Nanobody recognition of NADH-quinone oxidoreductase subunit C

The target is subunit C of NADH-quinone oxidoreductase from Bacillaceae, possibly a single domain of it, and the binder is a nanobody of 121 residues. All structures and binding effects described here are computed, and none is measured.

Target sequence: MQFEYLTELHGTDFQTHMEVFLYLQSISRKRSLILKTKTDRDQPIVASVTSIWEGAMWPECEAYDLLGIRFEGHPNLHRIFLGEDWKGYPLRKDYKDENPLK

Starting design: QVQLQESGGGLVQPGGSLRLSCAASGRIDNVIYMSWFRQAPGKEREFVAVAIEKIGRPFYADSVQGRFTVSRDDAKNTVYLQMNSLKPEDTAVYYCAIRQEVGEGYEPLYWGQGTQVTVSS

Computed backbone of the complex, before any changes:
């Protein structure tokens, strides 16, 4: 079944667990689909979908950068906004900024 | 739904300055971040600057650090990008984007239509 486009990917911290949401579109069938996958909050790891949809490259890095969700198989997972030296993940529900002032 | 309106682009000489605006309208709830991206011809869209709600200072790509400044007008739901010491390499379409959290998860990333910045002698 053909879902040619990943239109959005993001993560959410529900405090008890995390979820990754995939928004998919099939132009050929004029249908859309939302997939959800659940992961542990303390060690959040899911499979990367970059091998299926190249459009996942940036959104997976966004979720990693802001939530700390790791995507196994991503070719270049890194923090896009905050950099690797930044302490913490700002989108976690219990985030507290403890980084030095610049 | 959220709608973004960018303005302030134009033609400028190297070393010049421009100030871009991004006005957000519609349903604005729990903003996570507002960000600026740019895309030069034949290149991938790249990160420029971000203002993350939970962090009291903006962040910048290395290529613009010290030259660009993000500021906000909360009363108008508007973010600005002050671009100083412009270089030909800054030539691109500049896009504003917003991510907010509603209900059970994030809303999709919303993008503006972009504003052209051209730095040319």
């Amino acid at each position: 079944m053909q879902f040619e486009y990943l239109t959005e990917l993001h993560g959410t911290d529900f405090q008890t667990h995390m979820e990754v949401f995939l928004y998919l579109q099939s132009i050929s069938r004029k249908r859309s689909l939302i997939l959800k996958t659940k992961t542990d909050r303390d060690q959040p790891i899911v499979a990367s979908v970059t091998s299926i949809w190249e459009g996942a490259m940036w959104p997976e890095c966004e979720a990693y950068d802001l939530l700390g969700i790791r995507f196994e198989g991503h070719p270049n997972l890194h923090r896009i906004f905050l950099g690797e030296d930044w302490k913490g993940y700002p989108l976690r529900k219990d985030y507290k900024d403890e980084n030095p002032l610049k | 739904q959220v709608q973004l309106q960018e303005s302030g682009g134009g033609l400028v000489q190297p070393g010049g300055s421009l100030r871009l605006s991004c006005a957000a309208s519609g349903r604005i709830d729990n903003v996570i971040y507002m960000s600026w991206f740019r895309q030069a011809p034949g290149k991938e869209r790249e990160f420029v600057a971000v203002a993350i709600e939970k962090i009291g200072r903006p962040f910048y790509a290395d290529s613009v650090q010290g030259r660009f400044t993000v500021s906000r007008d909360d009363a108008k739901n508007t973010v600005y990008l002050q671009m100083n010491s412009l270089k030909p390499e800054d030539t691109a379409v500049y896009y504003c984007a917003i991510r907010q959290e509603v209900g059970e998860g994030y809303e999709p990333l919303y993008w503006g239509q972009g504003t052209q910045v051209t730095v040319s002698s």

Numbering runs sequentially along each chain and follows no antibody scheme. The starting design engages the target through all three CDRs and part of its framework. Binder Y33, F37, F47 and V50 gather around target F81, and Y33 also hydrogen-bonds to the target's helical E62. CDR2 covers a loop surface formed by target L82, W86 and P90. CDR3 runs beside the target strand containing E8 and H10, forming backbone hydrogen bonds to both, while its R99 makes salt bridges with target E8 and E62. Each round edits the template, meaning the best design so far, and is judged against it.

1. E104L, in CDR3, is predicted to be harmless. The glutamate only grazes target F14, and the leucine is similarly loose against T12 and F14. A hydrophobic side chain probably gains little where it is hardly buried. Binder Y106 loses contact with target G11, and the template stays unchanged.

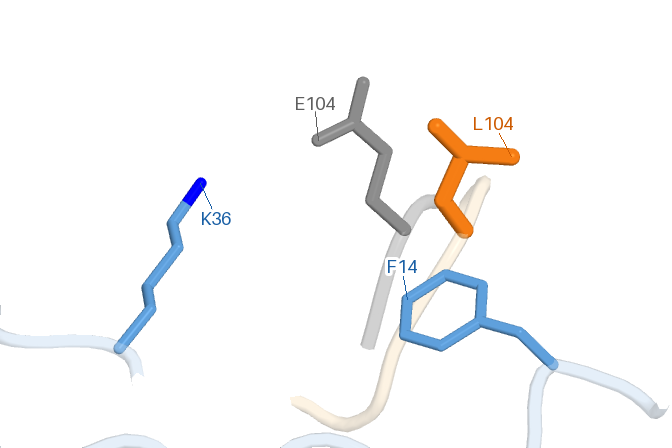
E104L near target F14 and K36, with the old side chain gray, the new one orange and target residues blue. Here and below, any dashes link polar atoms that lie close in one sampled model; only those that persist from model to model count as bonds in the text.

2. R99N, also in CDR3, is computed to be strongly unfavorable. Arginine pairs with both target E8 and E62, whereas asparagine merely brushes L91. Short and neutral, it appears unable to reach or compensate the two carboxylates. The contact between binder Y106 and target G11 also lapses. Arginine is retained.

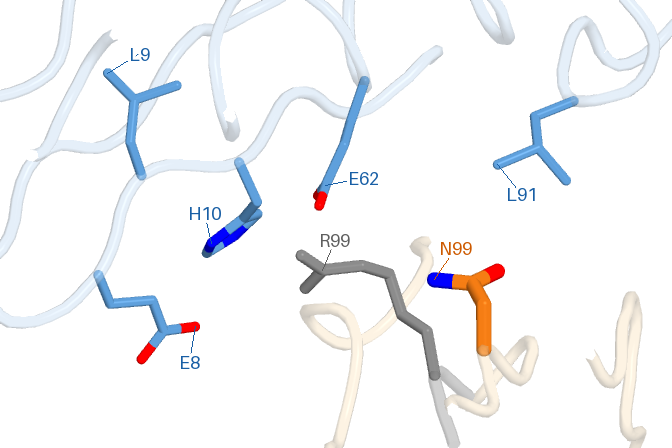
R99N with target E8, H10, E62 and L91.

3. The CDR2 edit I55V is expected to leave affinity about the same. Valine rests against target L82, W86 and P90 just as isoleucine does, suggesting that either branched aliphatic group suits this surface. Binder E104 gains contact with target F14 while Y106 leaves G11. The template keeps isoleucine.

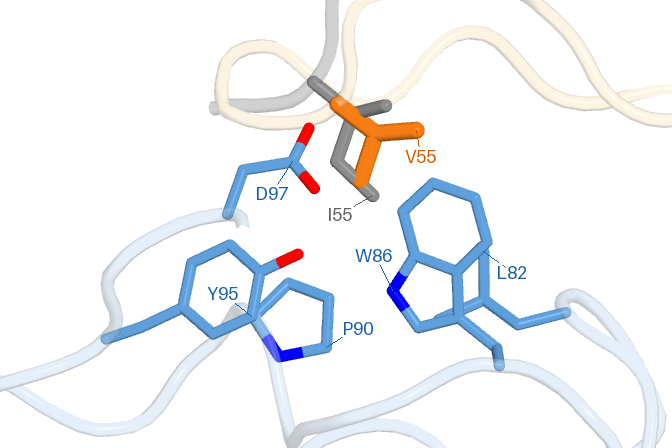
I55V with target L82, W86 and P90.

4. Little change in binding is predicted for R57V, in CDR2. Arginine lies against target W86 and hydrogen-bonds to the backbone of P100; valine gives up both and touches target K102. Small shifts in CDR3 may compensate: binder Y106 leaves target G11 but bonds to the L91 backbone, and binder P108 meets target Y23. The edit is not adopted.

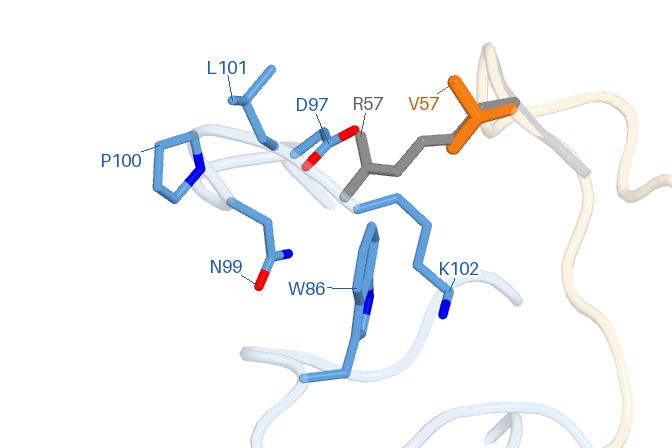
R57V with target W86, P100 and K102.

5. I52E, in CDR2, is expected to reduce affinity. Isoleucine packs against target L82, but glutamate makes only glancing contact with P90 and L91. The likely cost is a lost hydrophobic contact together with an unpaired charge among nonpolar residues. A new contact between binder P108 and target Y23 does not make up for it, and isoleucine stays.

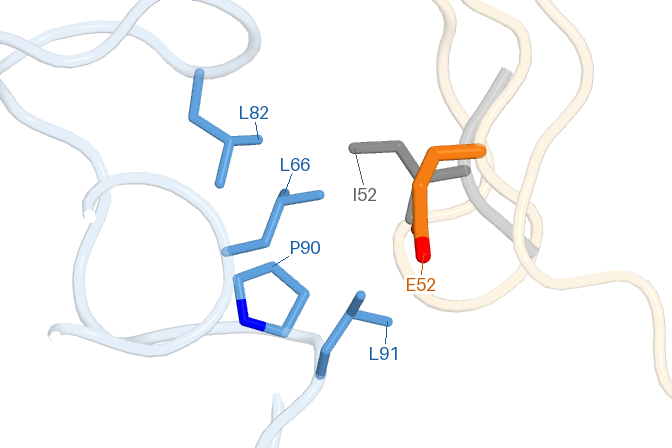
I52E with target L82, P90 and L91.

6. With Y33P in CDR1, the design is expected to be a much weaker binder. The tyrosine hydrogen-bonds to target E62 and packs against E62, L66 and F81. The proline variant cannot be placed reliably on the target, so its contacts are unknown. Proline removes the aromatic ring and hydroxyl while restricting the backbone, and any of these changes could be responsible. Tyrosine is kept.

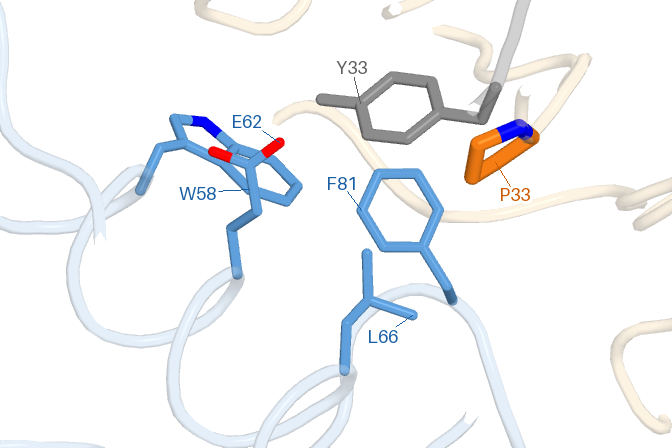
Y33P with target E62, L66 and F81.

7. R57K in CDR2 and R99G in CDR3 are together predicted to be very harmful. No dependable binding arrangement emerges. In the template, binder R57 contacts target W86 and P100, and binder R99 bridges target E8 and E62. The edits are not tested separately, although rounds 2 and 4 make the loss of R99 the more plausible cause. Neither is carried forward.

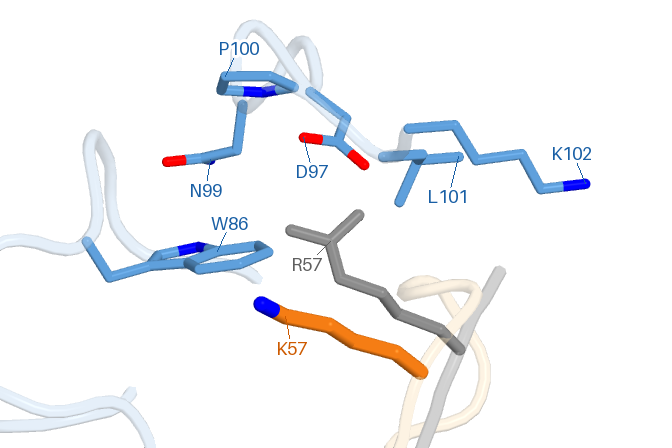
R57K, one of the two edits, with target W86, D97 and P100.

8. Y106F, in CDR3, is computed to be neutral. Phenylalanine preserves the backbone hydrogen bond to target H10 and the packing on H10 and L91, losing only the contact with G11. The hydroxyl therefore seems dispensable in this arrangement. The template retains tyrosine.

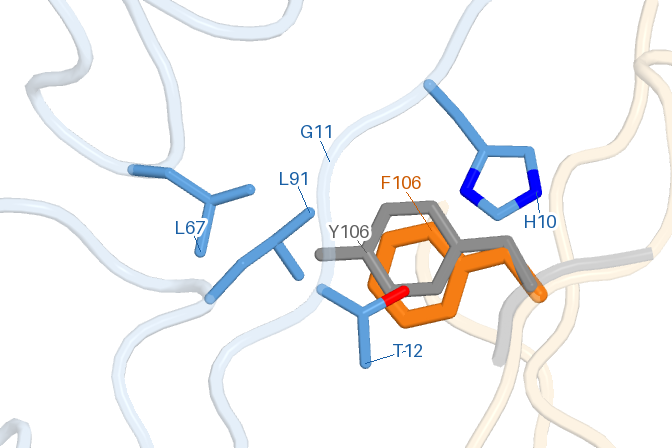
Y106F with target H10, G11 and L91.

9. A loss of affinity is expected from R99L. Leucine lightly touches target H10 and L91, and both salt bridges disappear. Binder I52 also leaves target L82, while binder R57 picks up target L101. The predicted penalty is smaller than with asparagine, but neither neutral residue replaces arginine, which points to a need for positive charge and reach. The edit is discarded.

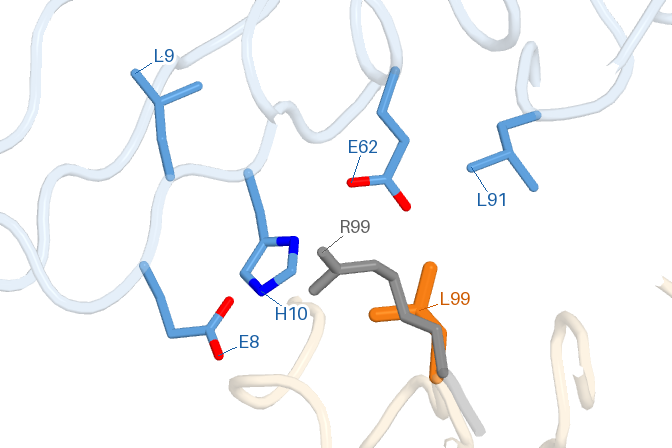
R99L with target E8, H10, E62 and L91.

10. S35T, at the end of CDR1, is predicted to make no real difference. Serine and threonine both sit at the fringe of target F81, so the added methyl finds little to do. Binder E104 gains target F14, while binder F37 and Y106 lose target W58 and G11, respectively. Serine remains.

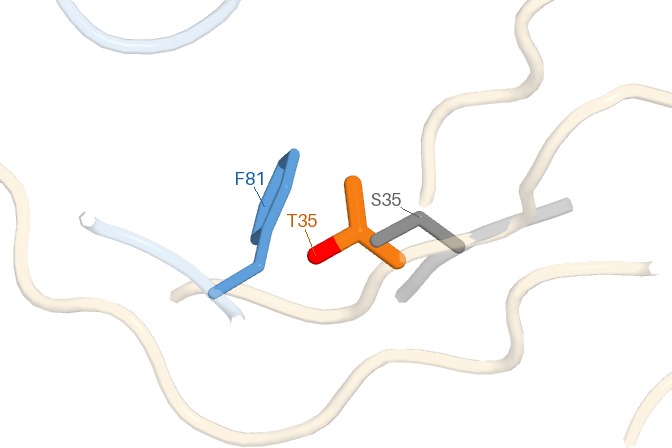
S35T beside target F81.

11. P58T, in CDR2, is computed to be favorable. Neither residue holds a persistent contact with the target, but the neighbors gain some: binder I55 reaches target Y95, and binder R57 hydrogen-bonds to the backbone of target N99. Farther away, binder E104 meets target F14. Removing proline's backbone constraint may let CDR2 settle more closely against the target loop. This design becomes the template.

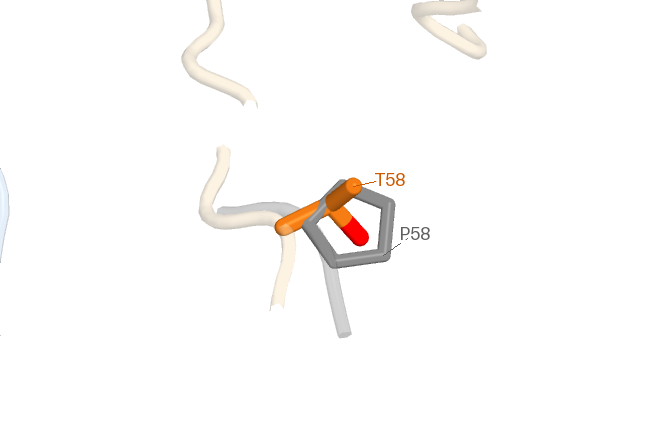
P58T, with no target residue close enough to be drawn.

12. The pair V31I in CDR1 and E107L in CDR3 is expected to enhance affinity. Neither position touches the target consistently before or after, so the contacts do not explain the gain. An effect on loop shape or overall charge is possible, but the credit cannot be assigned to either edit. Both enter the template.

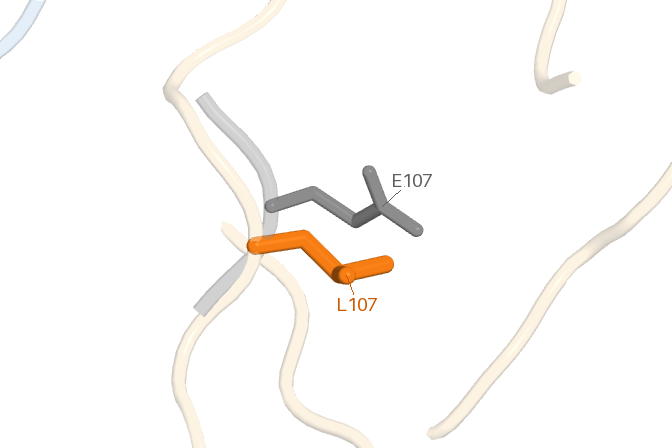
E107L, one of the two edits, with no target residue within drawing range.

13. Combining R57F in CDR2 with Y106N in CDR3 is predicted to be harmless. By now binder R57 packs on target W86 and N99, forms a salt bridge with D97 and bonds to the N99 and P100 backbones; phenylalanine contacts only target K102. Asparagine gives up the tyrosine's contacts with target H10, G11 and L91. Binder P108 and L109 also lose packing on target E8 and W58. In possible compensation, binder K54 bonds to the backbones of target P90 and R92, while binder I55 trades target Y95 for W86. The template is unchanged.

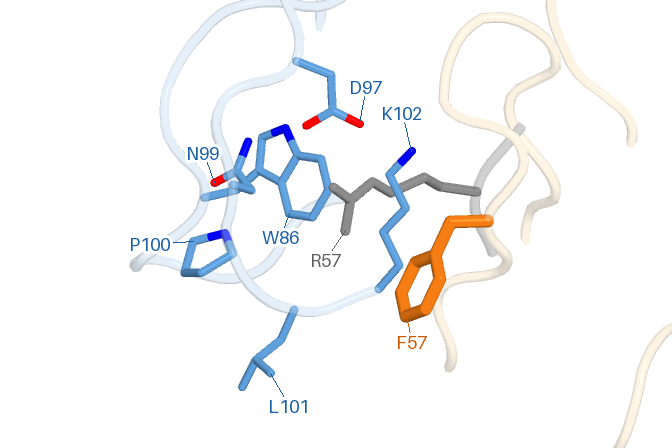
R57F, one of the two edits, with target W86, D97, N99, P100 and K102.

14. V102I, in CDR3, is computed to have essentially no effect. Neither valine nor isoleucine stays in contact with the target, so the extra carbon presumably has nothing to pack against. Valine stays.

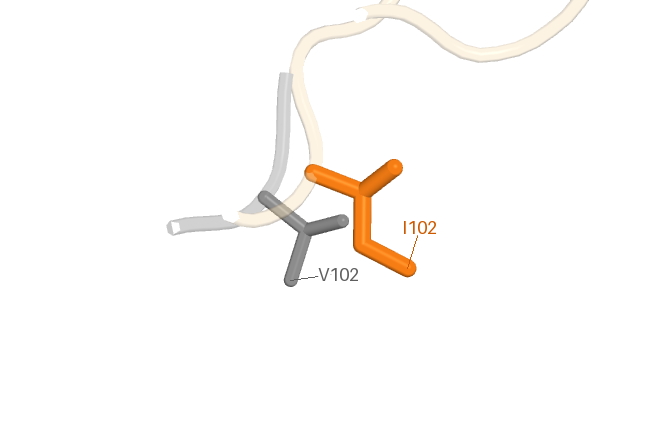
V102I, with no target residue near enough to be shown.

15. The design carrying P108S in CDR3 is expected to be a stronger binder. Proline packs on target E8, which serine scarcely touches, so the benefit seems to lie elsewhere. Binder G105 gains a backbone hydrogen bond to target T12, and binder K54 bonds to the backbones of target P90 and R92. Meanwhile binder E104 leaves target F14, and binder Y106 stops packing on target H10 and G11. A less constrained CDR3 may be finding a better fit along the strand. The variant becomes the template.

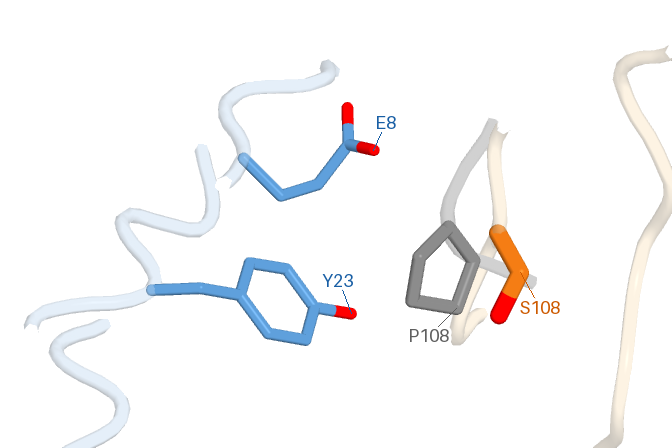
P108S with target E8 and Y23.

16. On this template, V102I is again predicted to be neutral. The rearranged CDR3 still gives position 102 no lasting contact with the target, whichever side chain it carries. The edit is not kept.

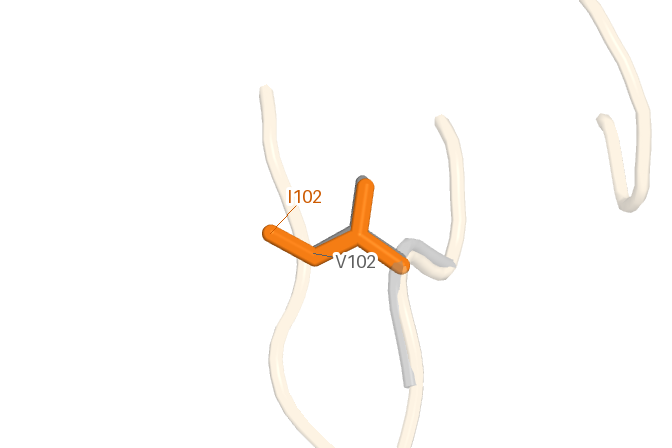
V102I on the updated template, with no target residue close enough to appear.

17. L109R, in CDR3, is expected to bind about as well as the template. Leucine hydrogen-bonds through its backbone to target E8; arginine instead forms a salt bridge with E8 and packs on W58. Binder R99 gains a bond to the target L9 backbone, while binder K54 loses its bond to target R92. These exchanges appear to balance, perhaps because R99 already supplies E8 with a countercharge. Leucine is retained.

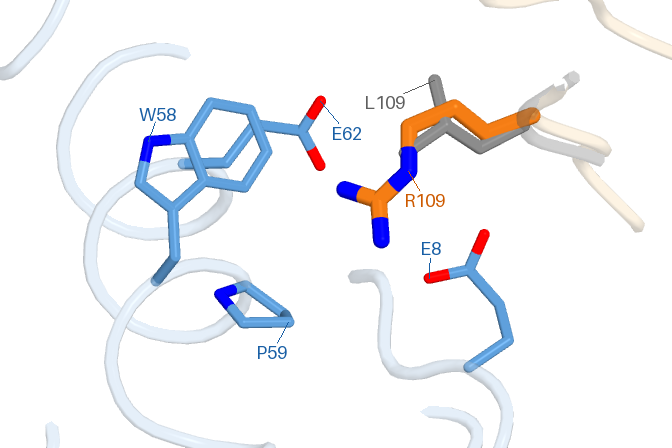
L109R with target E8, W58 and E62.

The best design overall comes from round 15 and carries V31I, P58T, E107L and P108S. It is predicted to bind far better than the starting design, with a confidently modelled interface.

Final design: QVQLQESGGGLVQPGGSLRLSCAASGRIDNIIYMSWFRQAPGKEREFVAVAIEKIGRTFYADSVQGRFTVSRDDAKNTVYLQMNSLKPEDTAVYYCAIRQEVGEGYLSLYWGQGTQVTVSS

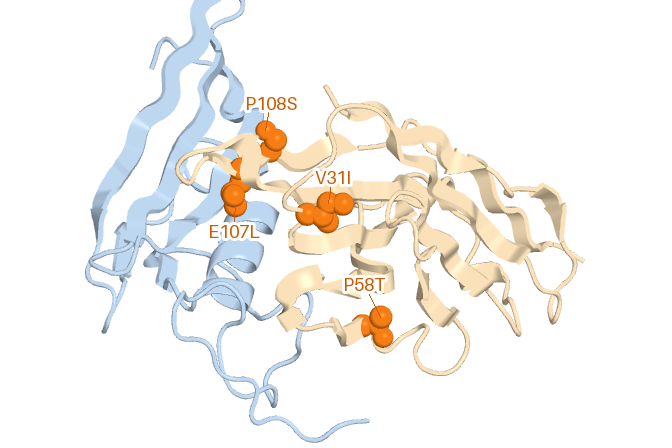
The final complex, with the target pale blue, the binder pale orange and side chains that differ from the start shown as orange spheres.

The predictions favor a binder that answers both the acidic and the hydrophobic parts of this site. Target E8 and E62 call for a long, positive side chain, supplied by binder R99. Binder Y33 joins a hydrogen bond to E62 with aromatic packing on target L66 and F81, and binder F37, F47 and V50 complete the nonpolar cover of F81. Near target L82, W86 and P90, the favored residues are hydrophobic: isoleucine at binder position 52, isoleucine or valine at 55, and the untested F59.

The predictions also favor loops that can make hydrogen bonds involving the backbone. In the final model, binder G105, L107 and L109 use their backbones to engage target T12, H10 and Y23, and E8, respectively, while binder Y106 has moved onto target F21, I34 and K36. Binder K54 and R57 bond to the backbone of the target's long loop. Threonine at 58 and serine at 108 are preferred to proline, apparently through their effects on neighbors, whereas positions 35, 57, 102, 104, 106 and 109 tolerate substitution in the settings tried. The changes to avoid are a neutral residue at 99, proline at 33 and a negative charge at 52.